The target is a PTS EIIA type-2 domain-containing protein from Furfurilactobacillus.

Target sequence: MIDSQELFFMSLSSSDSSLDAFQTMAQRLSQLQRVSDVDAFTDLIVKREAQGLTMIAPQILMPHAVGSVVLKNTVLVGLFPTLQHWNRGLSVRLIVMLATPNAAAAQNDPQLMTLLTKLADEQVTEKLVAQKTVSQVQLLLQ

Starting nanobody, numbered sequentially along the chain: QVQLVESGGGMVQPGGSLRLSCAASGFSVGNAALSWVRRAPGKGPEWVSTISGREGGTNYADSVKGRFTISRDNAKNTLYLQMNSLKPEDTALYYCAALDDSTFIIHWGQGTQVTVSS

Co-folded model of the target and the binder:
């Protein structure tokens, strides 16, 4: 482990829209001093999502942004209390929000590569969406 | 359609060497972060090494530093892993993985088996 401060967790409230969830998580990233501008960061997330959904596994969305508004590589994991049913049949229990200042910073980060490797494992992702608490999610990803 | 095909695995004695290859199609290896990931018997996936997209920077897991070298040949669209001073603990199914710079989705190959035993 190079720096355990890159991975953060939060409980989410039920939400009718992805935008509300993204805004809530962006505010958390700002509180953590990981982004310098909540609205600019949210804009990057929304623009990326408009290019195509970032579902990496059933019930898991991985919205992400690359830009100078991001001060340090960060992953913020949010767990909803129940499965959220959003428009167009989208079902989400967990959001893994990834923020990086630039692609090179992400690619050269062993902690981030280890996390992405874990998230590519179907056995891990199936367990993640079955957890009741964000603390239990944290134990699976550490 | 992205495809990654690993080869070069086999049985080798401790202290030996192997060179793994990963032939890529459907994208240019110079435009993606490429990784080797391994799965030892009874364990989850373990990241081994990454070579970054256009800049070609390399990183290694502590367990393989100094013994393994990641490289690529953009003209052949192929990723390599040179494995020296192999140990029984390196026994695993080795996967090539590509990280798309824009999506961060990992594409996997089917793997090539490396077995290190005396």
């Amino acid at each position: 482990m190079i720096d355990s401060q890159e991975l953060f967790f939060m409980s989410l409230s039920s939400s009718d829209s992805s935008l509300d969830a993204f805004q809530t998580m962006a505010q958390r990233l700002s509180q953590l001093q990981r982004v310098s501008d909540v609205d600019a960061f949210t804009d990057l997330i929304v623009k990326r999502e408009a290019q195509g959904l970032t579902m990496i596994a059933p019930q898991i969305l991985m919205p992400h942004a690359v830009g100078s508004v991001v001060l340090k590589n960060t992953v913020l994991v949010g767990l909803f209390p129940t499965l959220q049913h959003w428009n167009r049949g989208l079902s989400v229990r967990l959001i893994v929000m990834l923020a990086t200042p630039n692609a090179a910073a992400a690619q050269n980060d062993p902690q981030l590569m280890t996390l992405l490797t874990k998230l590519a494992d179907e056995q891990v992702t199936e367990k993640l969406v079955a957890q009741k608490t964000v603390s239990q999610v944290q134990l699976l990803l550490q | 359609q992205v495809q990654l095909v690993e080869s070069g695995g086999g049985m080798v004695q401790p202290g030996g060497s192997l060179r793994l290859s990963c032939a890529a199609s459907g994208f240019s290896v110079g435009n993606a972060a490429l990784s080797w990931v391994r799965r030892a018997p009874g364990k989850g996936p373990e990241w081994v090494s990454t070579i970054s997209g256009r800049e070609g920077g390399t990183n290694y897991a502590d367990s393989v530093k100094g013994r393994f070298t990641i490289s690529r040949d953009n003209a052949k669209n192929t990723l390599y892993l040179q494995m020296n001073s192999l140990k029984p603990e390196d026994t695993a199914l080795y996967y090539c993985a590509a990280l798309d710079d824009s999506t961060f989705i990992i594409h996997w190959g089917q793997g090539t088996q490396v077995t290190v035993s005396s």

All structures and effects on binding are a model's predictions, presumably reasonable but never measured.

The first mutant, Asp101Phe/Ser102Ala, is predicted to be a looser binder than its parent, the starting nanobody. In the parent, CDR3 residue Asp101 grazes target Gln107, while Ser102 makes backbone hydrogen bonds with target Arg48 and His64. The mutant cannot be placed reliably on the target, so the fate of these contacts is unknown.

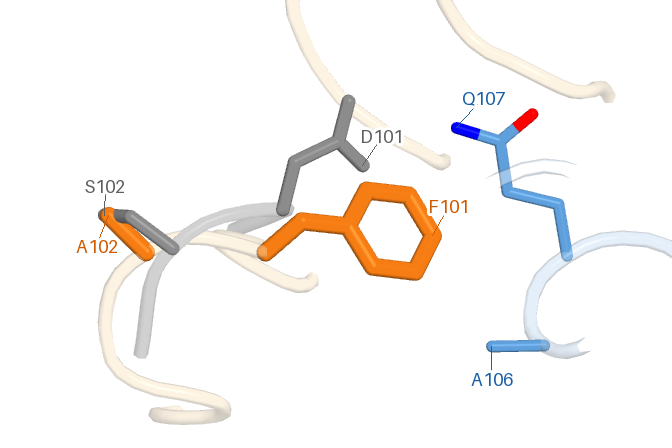
Asp101Phe/Ser102Ala near target Ala106 and Gln107, with old side chains in gray, new ones in orange and target residues in blue. In every panel, a dashed line is a polar contact in that particular model; the text counts only contacts that most of the models share.

The Ala33Tyr/Ser102Tyr mutant is expected to bind less tightly than the parent. Ala33 in CDR1 rests its methyl group against target Gln107. An aromatic ring may crowd that spot, but the mutant's pose is uncertain and either tyrosine could be responsible.

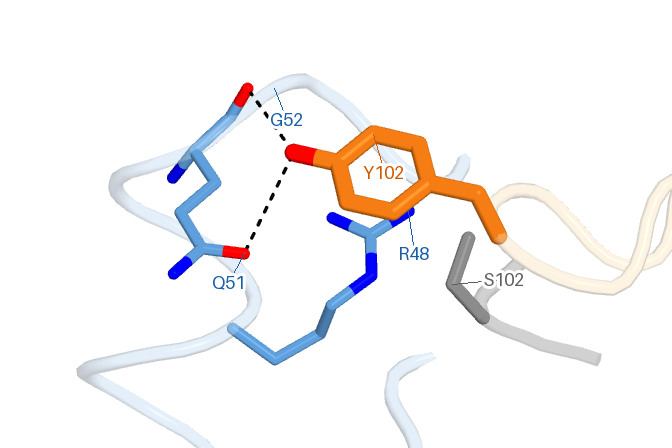
Ser102Tyr beside target Arg48, Gln51 and Gly52.

The model suggests that Ala33Leu/Gly56Asp leaves affinity far lower than before. Leucine adds bulk next to target Gln107, while aspartate adds charge and restricts the backbone at a CDR2 glycine with no lasting target contact. No dependable complex emerges to separate these effects.

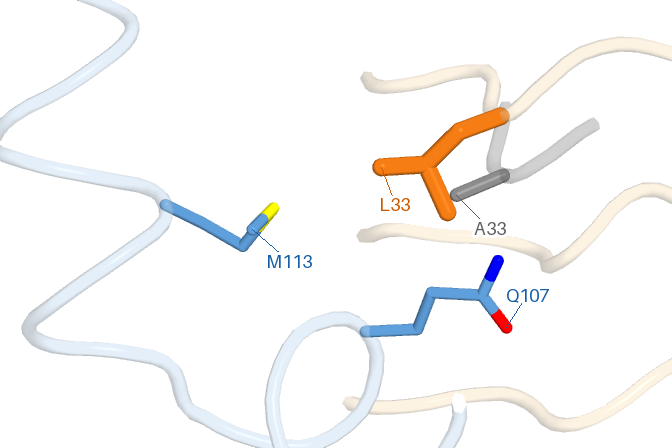
Ala33Leu with target Gln107 and Met113.

With Ala33Leu/Asp101Phe on the binder, predicted affinity decreases relative to the parent. Both original residues lie against target Gln107, and both replacements are larger and hydrophobic. They may hem in its polar amide, though the mutant has no reliable pose to show it.

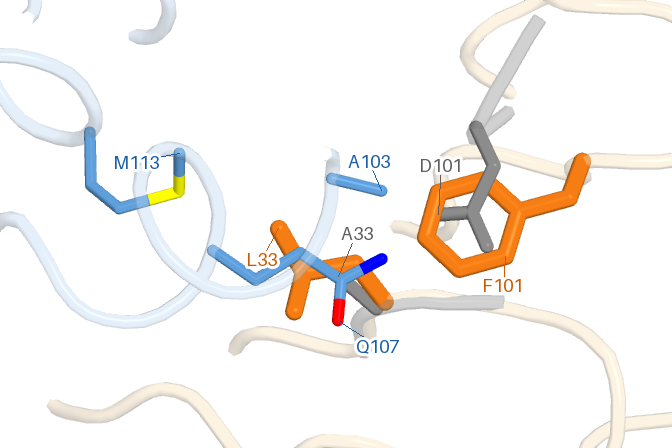
Ala33Leu/Asp101Phe laid onto the parent's pose, near target Ala103, Gln107 and Met113.

For Ala32Ser/Ala33Leu, the prediction is greatly weakened binding, again with an unresolved pose. Binder Ala32 has no stable contact in the parent, whereas Ala33 meets target Gln107. Ala33Leu has now lost with three different partners, which suggests limited room at position 33, although it is never tested alone.

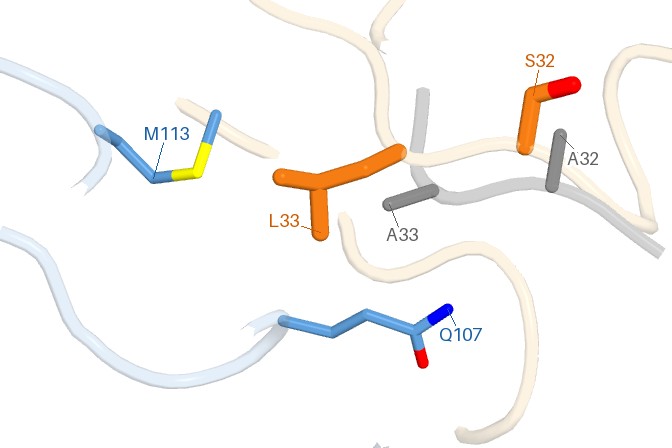
Ala32Ser/Ala33Leu beside target Gln107 and Met113.

Thr50Val/Glu55Gln is modelled as a looser binder than the parent. In CDR2, Thr50 lightly touches target Gln107 and Met113, and Glu55 has no persistent partner. The mutations remove a hydroxyl and a negative charge with little change in size. Those sparse contacts do not explain the loss, and the mutant's placement is uncertain.

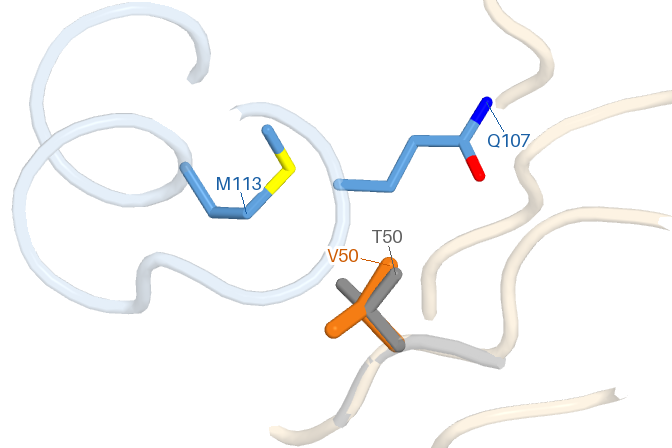
Thr50Val laid onto the parent's pose, with target Gln107 and Met113.

The Gly53Tyr/Gly57Trp mutant is predicted to bind less tightly than the parent. These CDR2 glycines skim target Gln107 and Asn108, respectively. Two large rings could be hard to accommodate together in a short loop, but without a trustworthy pose neither can be singled out.

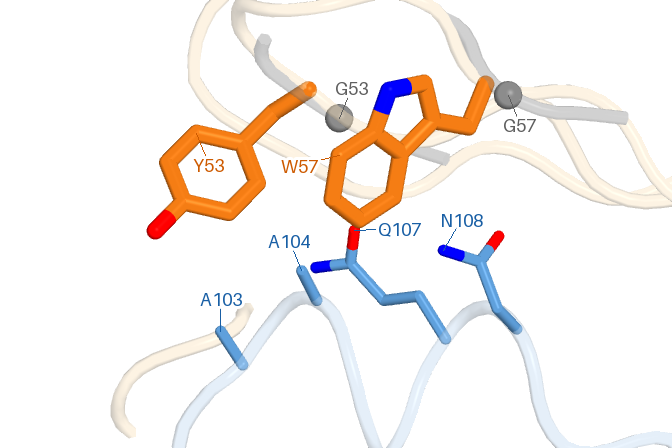
Gly53Tyr/Gly57Trp facing target Ala103, Ala104, Gln107 and Asn108.

The model suggests that Gly57Ile/Thr103Leu leaves affinity far higher than before, and this mutant becomes the parent. Ile57 packs against target Asn108, which glycine only brushed. In CDR3, Leu103 gives up threonine's backbone hydrogen bond to target His64 and settles against target Ala106. Added packing along this target helix plausibly accounts for the gain, though the two mutations are not separated.

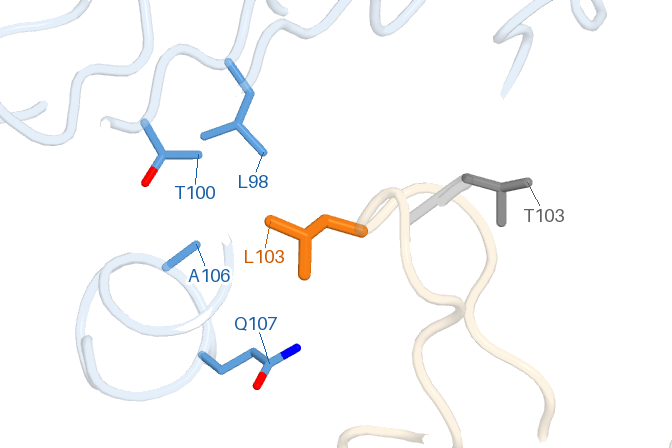
Thr103Leu with the old binder laid onto the new pose, near target Leu98, Thr100, Ala106 and Gln107.

With Ala33Thr/Phe104Thr, computed affinity falls relative to the new parent. There, binder Phe104 lies against target Thr54, Ile56 and His64, whereas the small, polar Thr104 scarcely reaches target Ile56 and Met62. Thr33 keeps only a slight contact with target Gln107. The binder also loses Gly53's backbone hydrogen bond to that glutamine and Trp108's packing on target Ala120, suggesting a loosening across the interface.

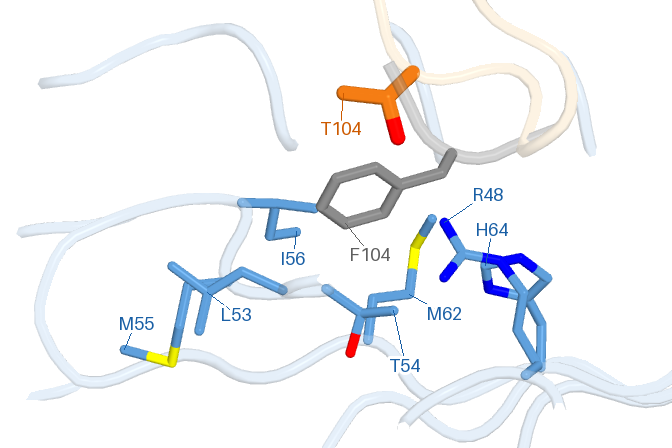
Phe104Thr among target Thr54, Ile56, Met62 and His64.

For Thr50Asn/Phe104Ile, the prediction is much weaker binding than the parent's. Asn50 hydrogen-bonds to the backbone of target Gln107 and packs against target Met113, while binder Ser102 gains a hydrogen bond to target Arg48. Ile104 rests on target Ile56 and Met62 but lacks the ring's packing against target His64. The contacts do not readily explain so large a drop, and they show that extra hydrogen bonds need not improve a design.

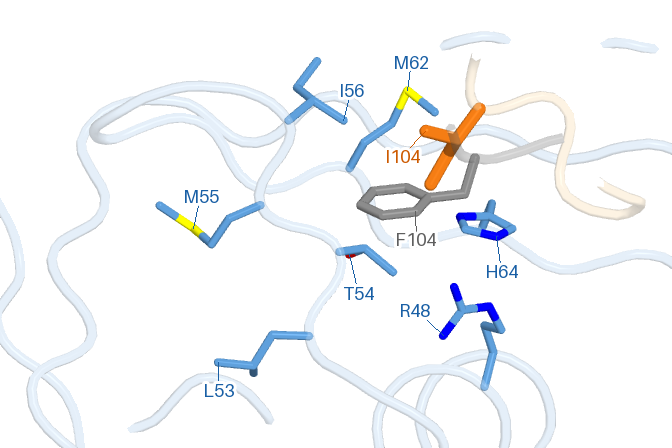
Phe104Ile among target Arg48, Ile56, Met62 and His64.

Ser52Phe/Leu99Phe is predicted to be a far looser binder than the parent. Ser52 grazes target Gln107 and Asn108, and Leu99 just reaches target Met113. A light contact does not necessarily leave room for a phenyl ring, so crowding is possible, but the mutant has no settled pose.

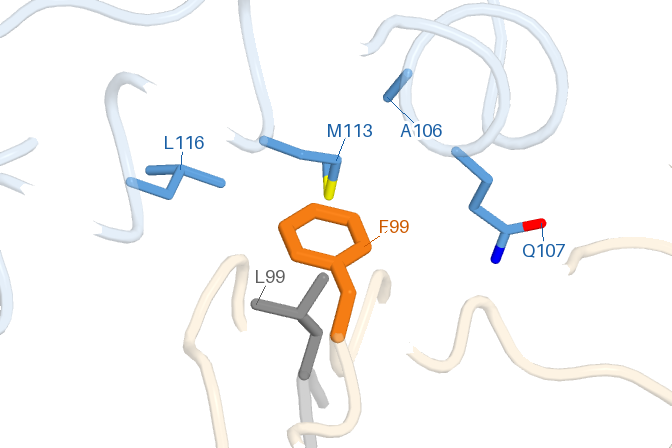
Leu99Phe near target Ala106, Gln107, Met113 and Leu116.

The Ser52Glu/Ile106Val mutant is expected to bind much less tightly than the parent. Glutamate brings length and charge beside target Gln107 and Asn108, while valine shortens a side chain that already hardly reaches target Leu116. Either could be costly, and the complex is too uncertain to say which.

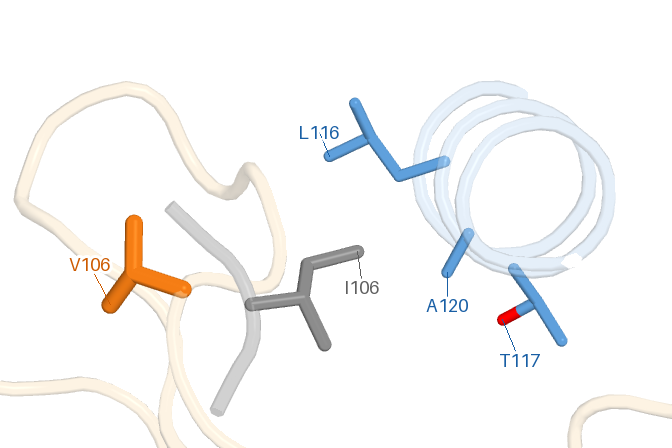
Ile106Val laid onto the parent's pose, beside target Leu116, Thr117 and Ala120.

The model suggests that Gly53Tyr/Ser102Met leaves affinity about where it was, so the parent stays. Tyr53 loses glycine's backbone hydrogen bond to target Gln107 and keeps only a glancing contact. Met102 packs against target His64 and Val66, whereas this parent's serine only brushes target Arg48 and His64. A gain in one loop may offset a loss in the other.

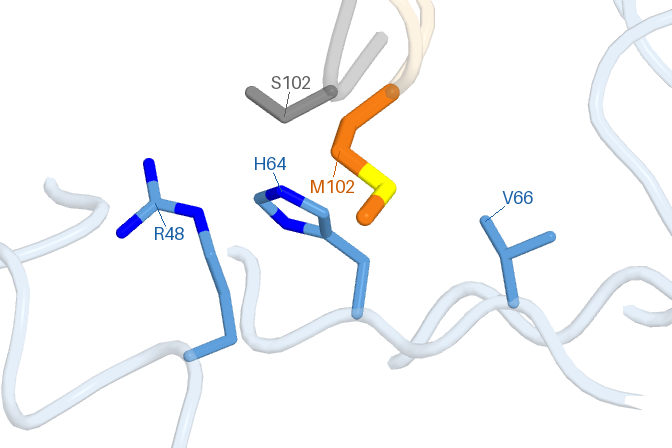
Ser102Met with target Arg48, His64 and Val66.

With Ser52Phe/Arg54Ser on the binder, predicted affinity drops sharply. Binder position 54 has no lasting contact either way. Phe52 does pack against target Ala104 and Gln107, but three neighbouring interactions disappear: Ala33's packing and Gly53's backbone hydrogen bond with target Gln107, and Ile57's packing with target Asn108. The ring seems to prop its neighbours away from the helix, consistent with the large losses in every mutant that enlarges Ser52.

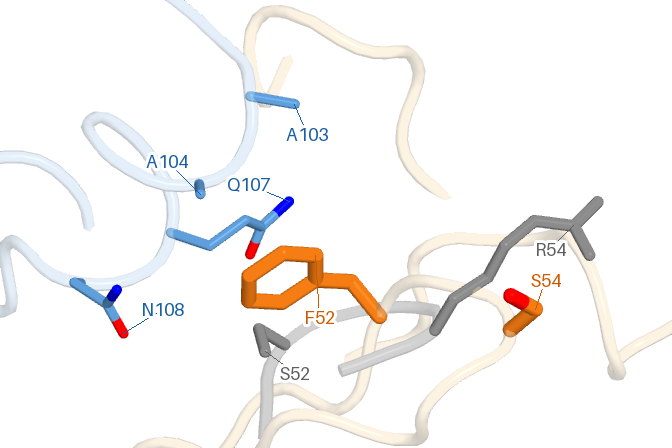
Ser52Phe/Arg54Ser facing target Ala103, Ala104, Gln107 and Asn108.

For Arg54Glu/Ile106Leu, the prediction is improved binding, and both mutations are carried forward. Leu106 packs against target Leu116 and Thr117, whereas isoleucine only skimmed the former. Moving the branch one carbon outward may fit the same hydrophobic volume better to this helix. Glu54, like the arginine, has no steady partner, although a longer-range effect of reversing the charge cannot be excluded.

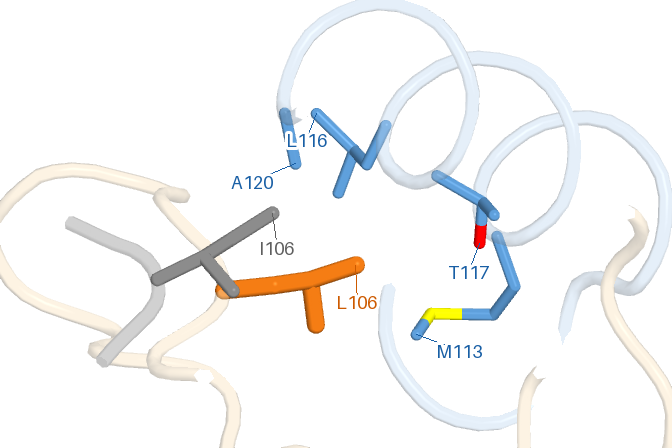
Ile106Leu beside target Met113, Leu116, Thr117 and Ala120.

Asp101Phe/Ile105Arg is modelled as binding on par with this parent and is not kept. Phe101 lies against target Gln107, which aspartate only grazed. Arg105 preserves isoleucine's packing on target Ile56 and adds a hydrogen bond to its backbone. The cost of stripping water from these polar groups may cancel the benefit of the added contacts.

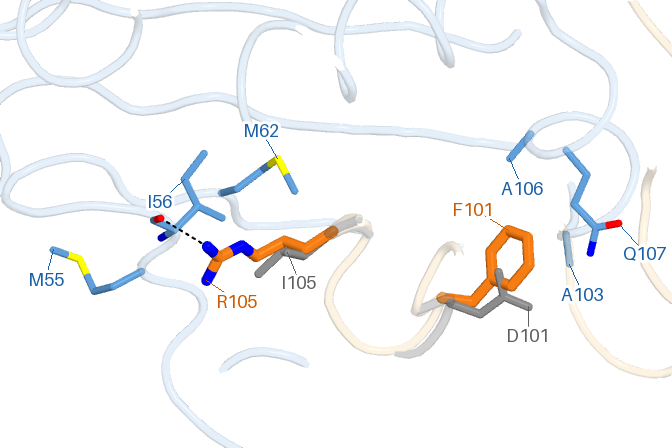
Asp101Phe/Ile105Arg with target Met55, Ile56, Met62 and Gln107.

The Ser102Trp/Phe104Leu mutant is predicted to bind about as tightly as the parent, which is retained. Trp102 trades serine's backbone hydrogen bonds with target Arg48 and His64 for packing on target Val66. The parent's Phe104 nestles among target His64, Val66, Leu98 and Leu116, while Leu104 only brushes target Ile56, Met62 and His64. The salt bridge from binder Arg39 to target Asp121 also goes. Tryptophan may compensate, but the contacts do not fully explain the even result.

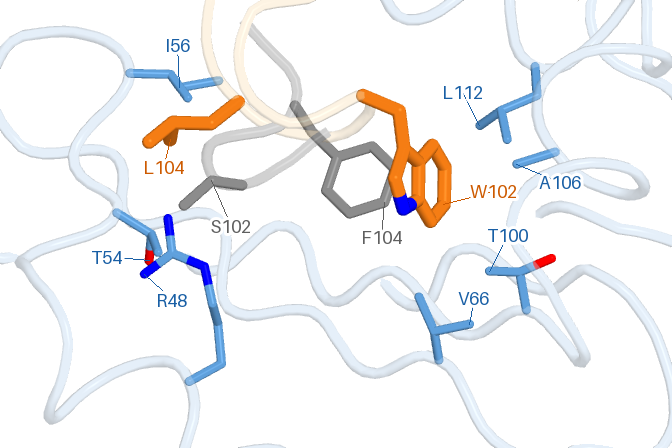
Ser102Trp/Phe104Leu with the old binder laid onto the new pose, near target Arg48, Ile56, Val66 and Ala106.

The model suggests that Asp101Glu/Leu103Thr leaves affinity higher than before, and the mutant is kept. Glutamate, one methylene longer than aspartate, turns a marginal contact with target Gln107 into a hydrogen bond. Leu103 touches the target only lightly in this parent, and the restored threonine likewise just skims target Arg48, Met62 and His64. The new bond is a plausible source of the gain, although the mutations are tested together.

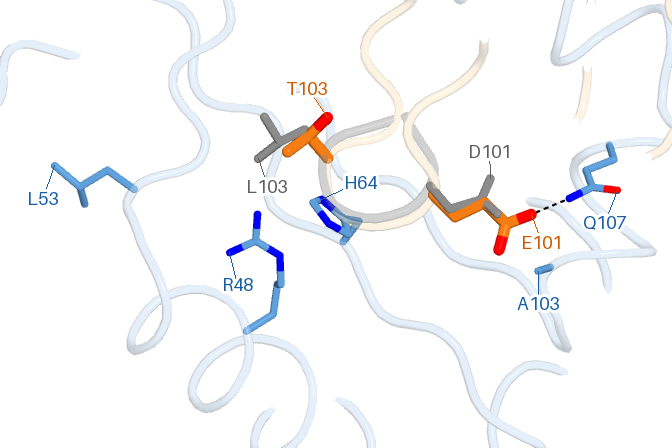
Asp101Glu/Leu103Thr near target Arg48, Leu53, His64 and Gln107.

This mutant is the best design overall, with a confidently modelled interface and predicted binding far better than that of the starting nanobody. Its net mutations are Arg54Glu/Gly57Ile/Asp101Glu/Ile106Leu.

Final sequence: QVQLVESGGGMVQPGGSLRLSCAASGFSVGNAALSWVRRAPGKGPEWVSTISGEEGITNYADSVKGRFTISRDNAKNTLYLQMNSLKPEDTALYYCAALDESTFILHWGQGTQVTVSS

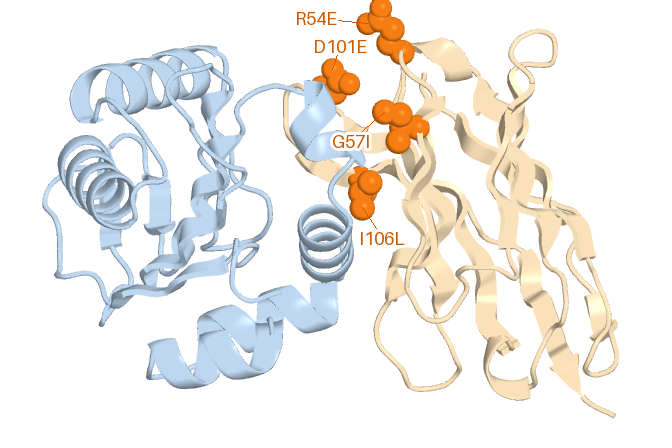
The whole final complex, with the target in pale blue, the binder in pale orange and side chains that differ from the start as orange spheres.

The predictions favor a binder that fits closely around target Gln107 and Asn108. Small residues at binder positions 33, 52 and 53 let the loops approach the glutamine, while Glu101 reaches it with a hydrogen bond. Aliphatic Ile57 covers the asparagine.

They also favor hydrophobic packing from CDR3, with aromatic Phe104 among target His64, Val66, Leu98 and Leu116, and Leu106 against target Leu116 and Thr117. Binder Ser102 supplies backbone hydrogen bonds and Ile105 meets target Ile56, though both positions accept substitutions in some combinations. The nanobody framework completes the interface: Val37, Pro45, Trp47 and Trp108 cover the target from Pro110 to Asp121, and positively charged Arg39 pairs with that aspartate.

The predictions disfavor enlarging binder Ala33 or Ser52 and replacing Phe104 with a beta-branched threonine or isoleucine, although all of this evidence comes from paired mutations. Added bulk or an extra hydrogen bond is not enough in itself, and is best judged by whether the neighbouring contacts survive.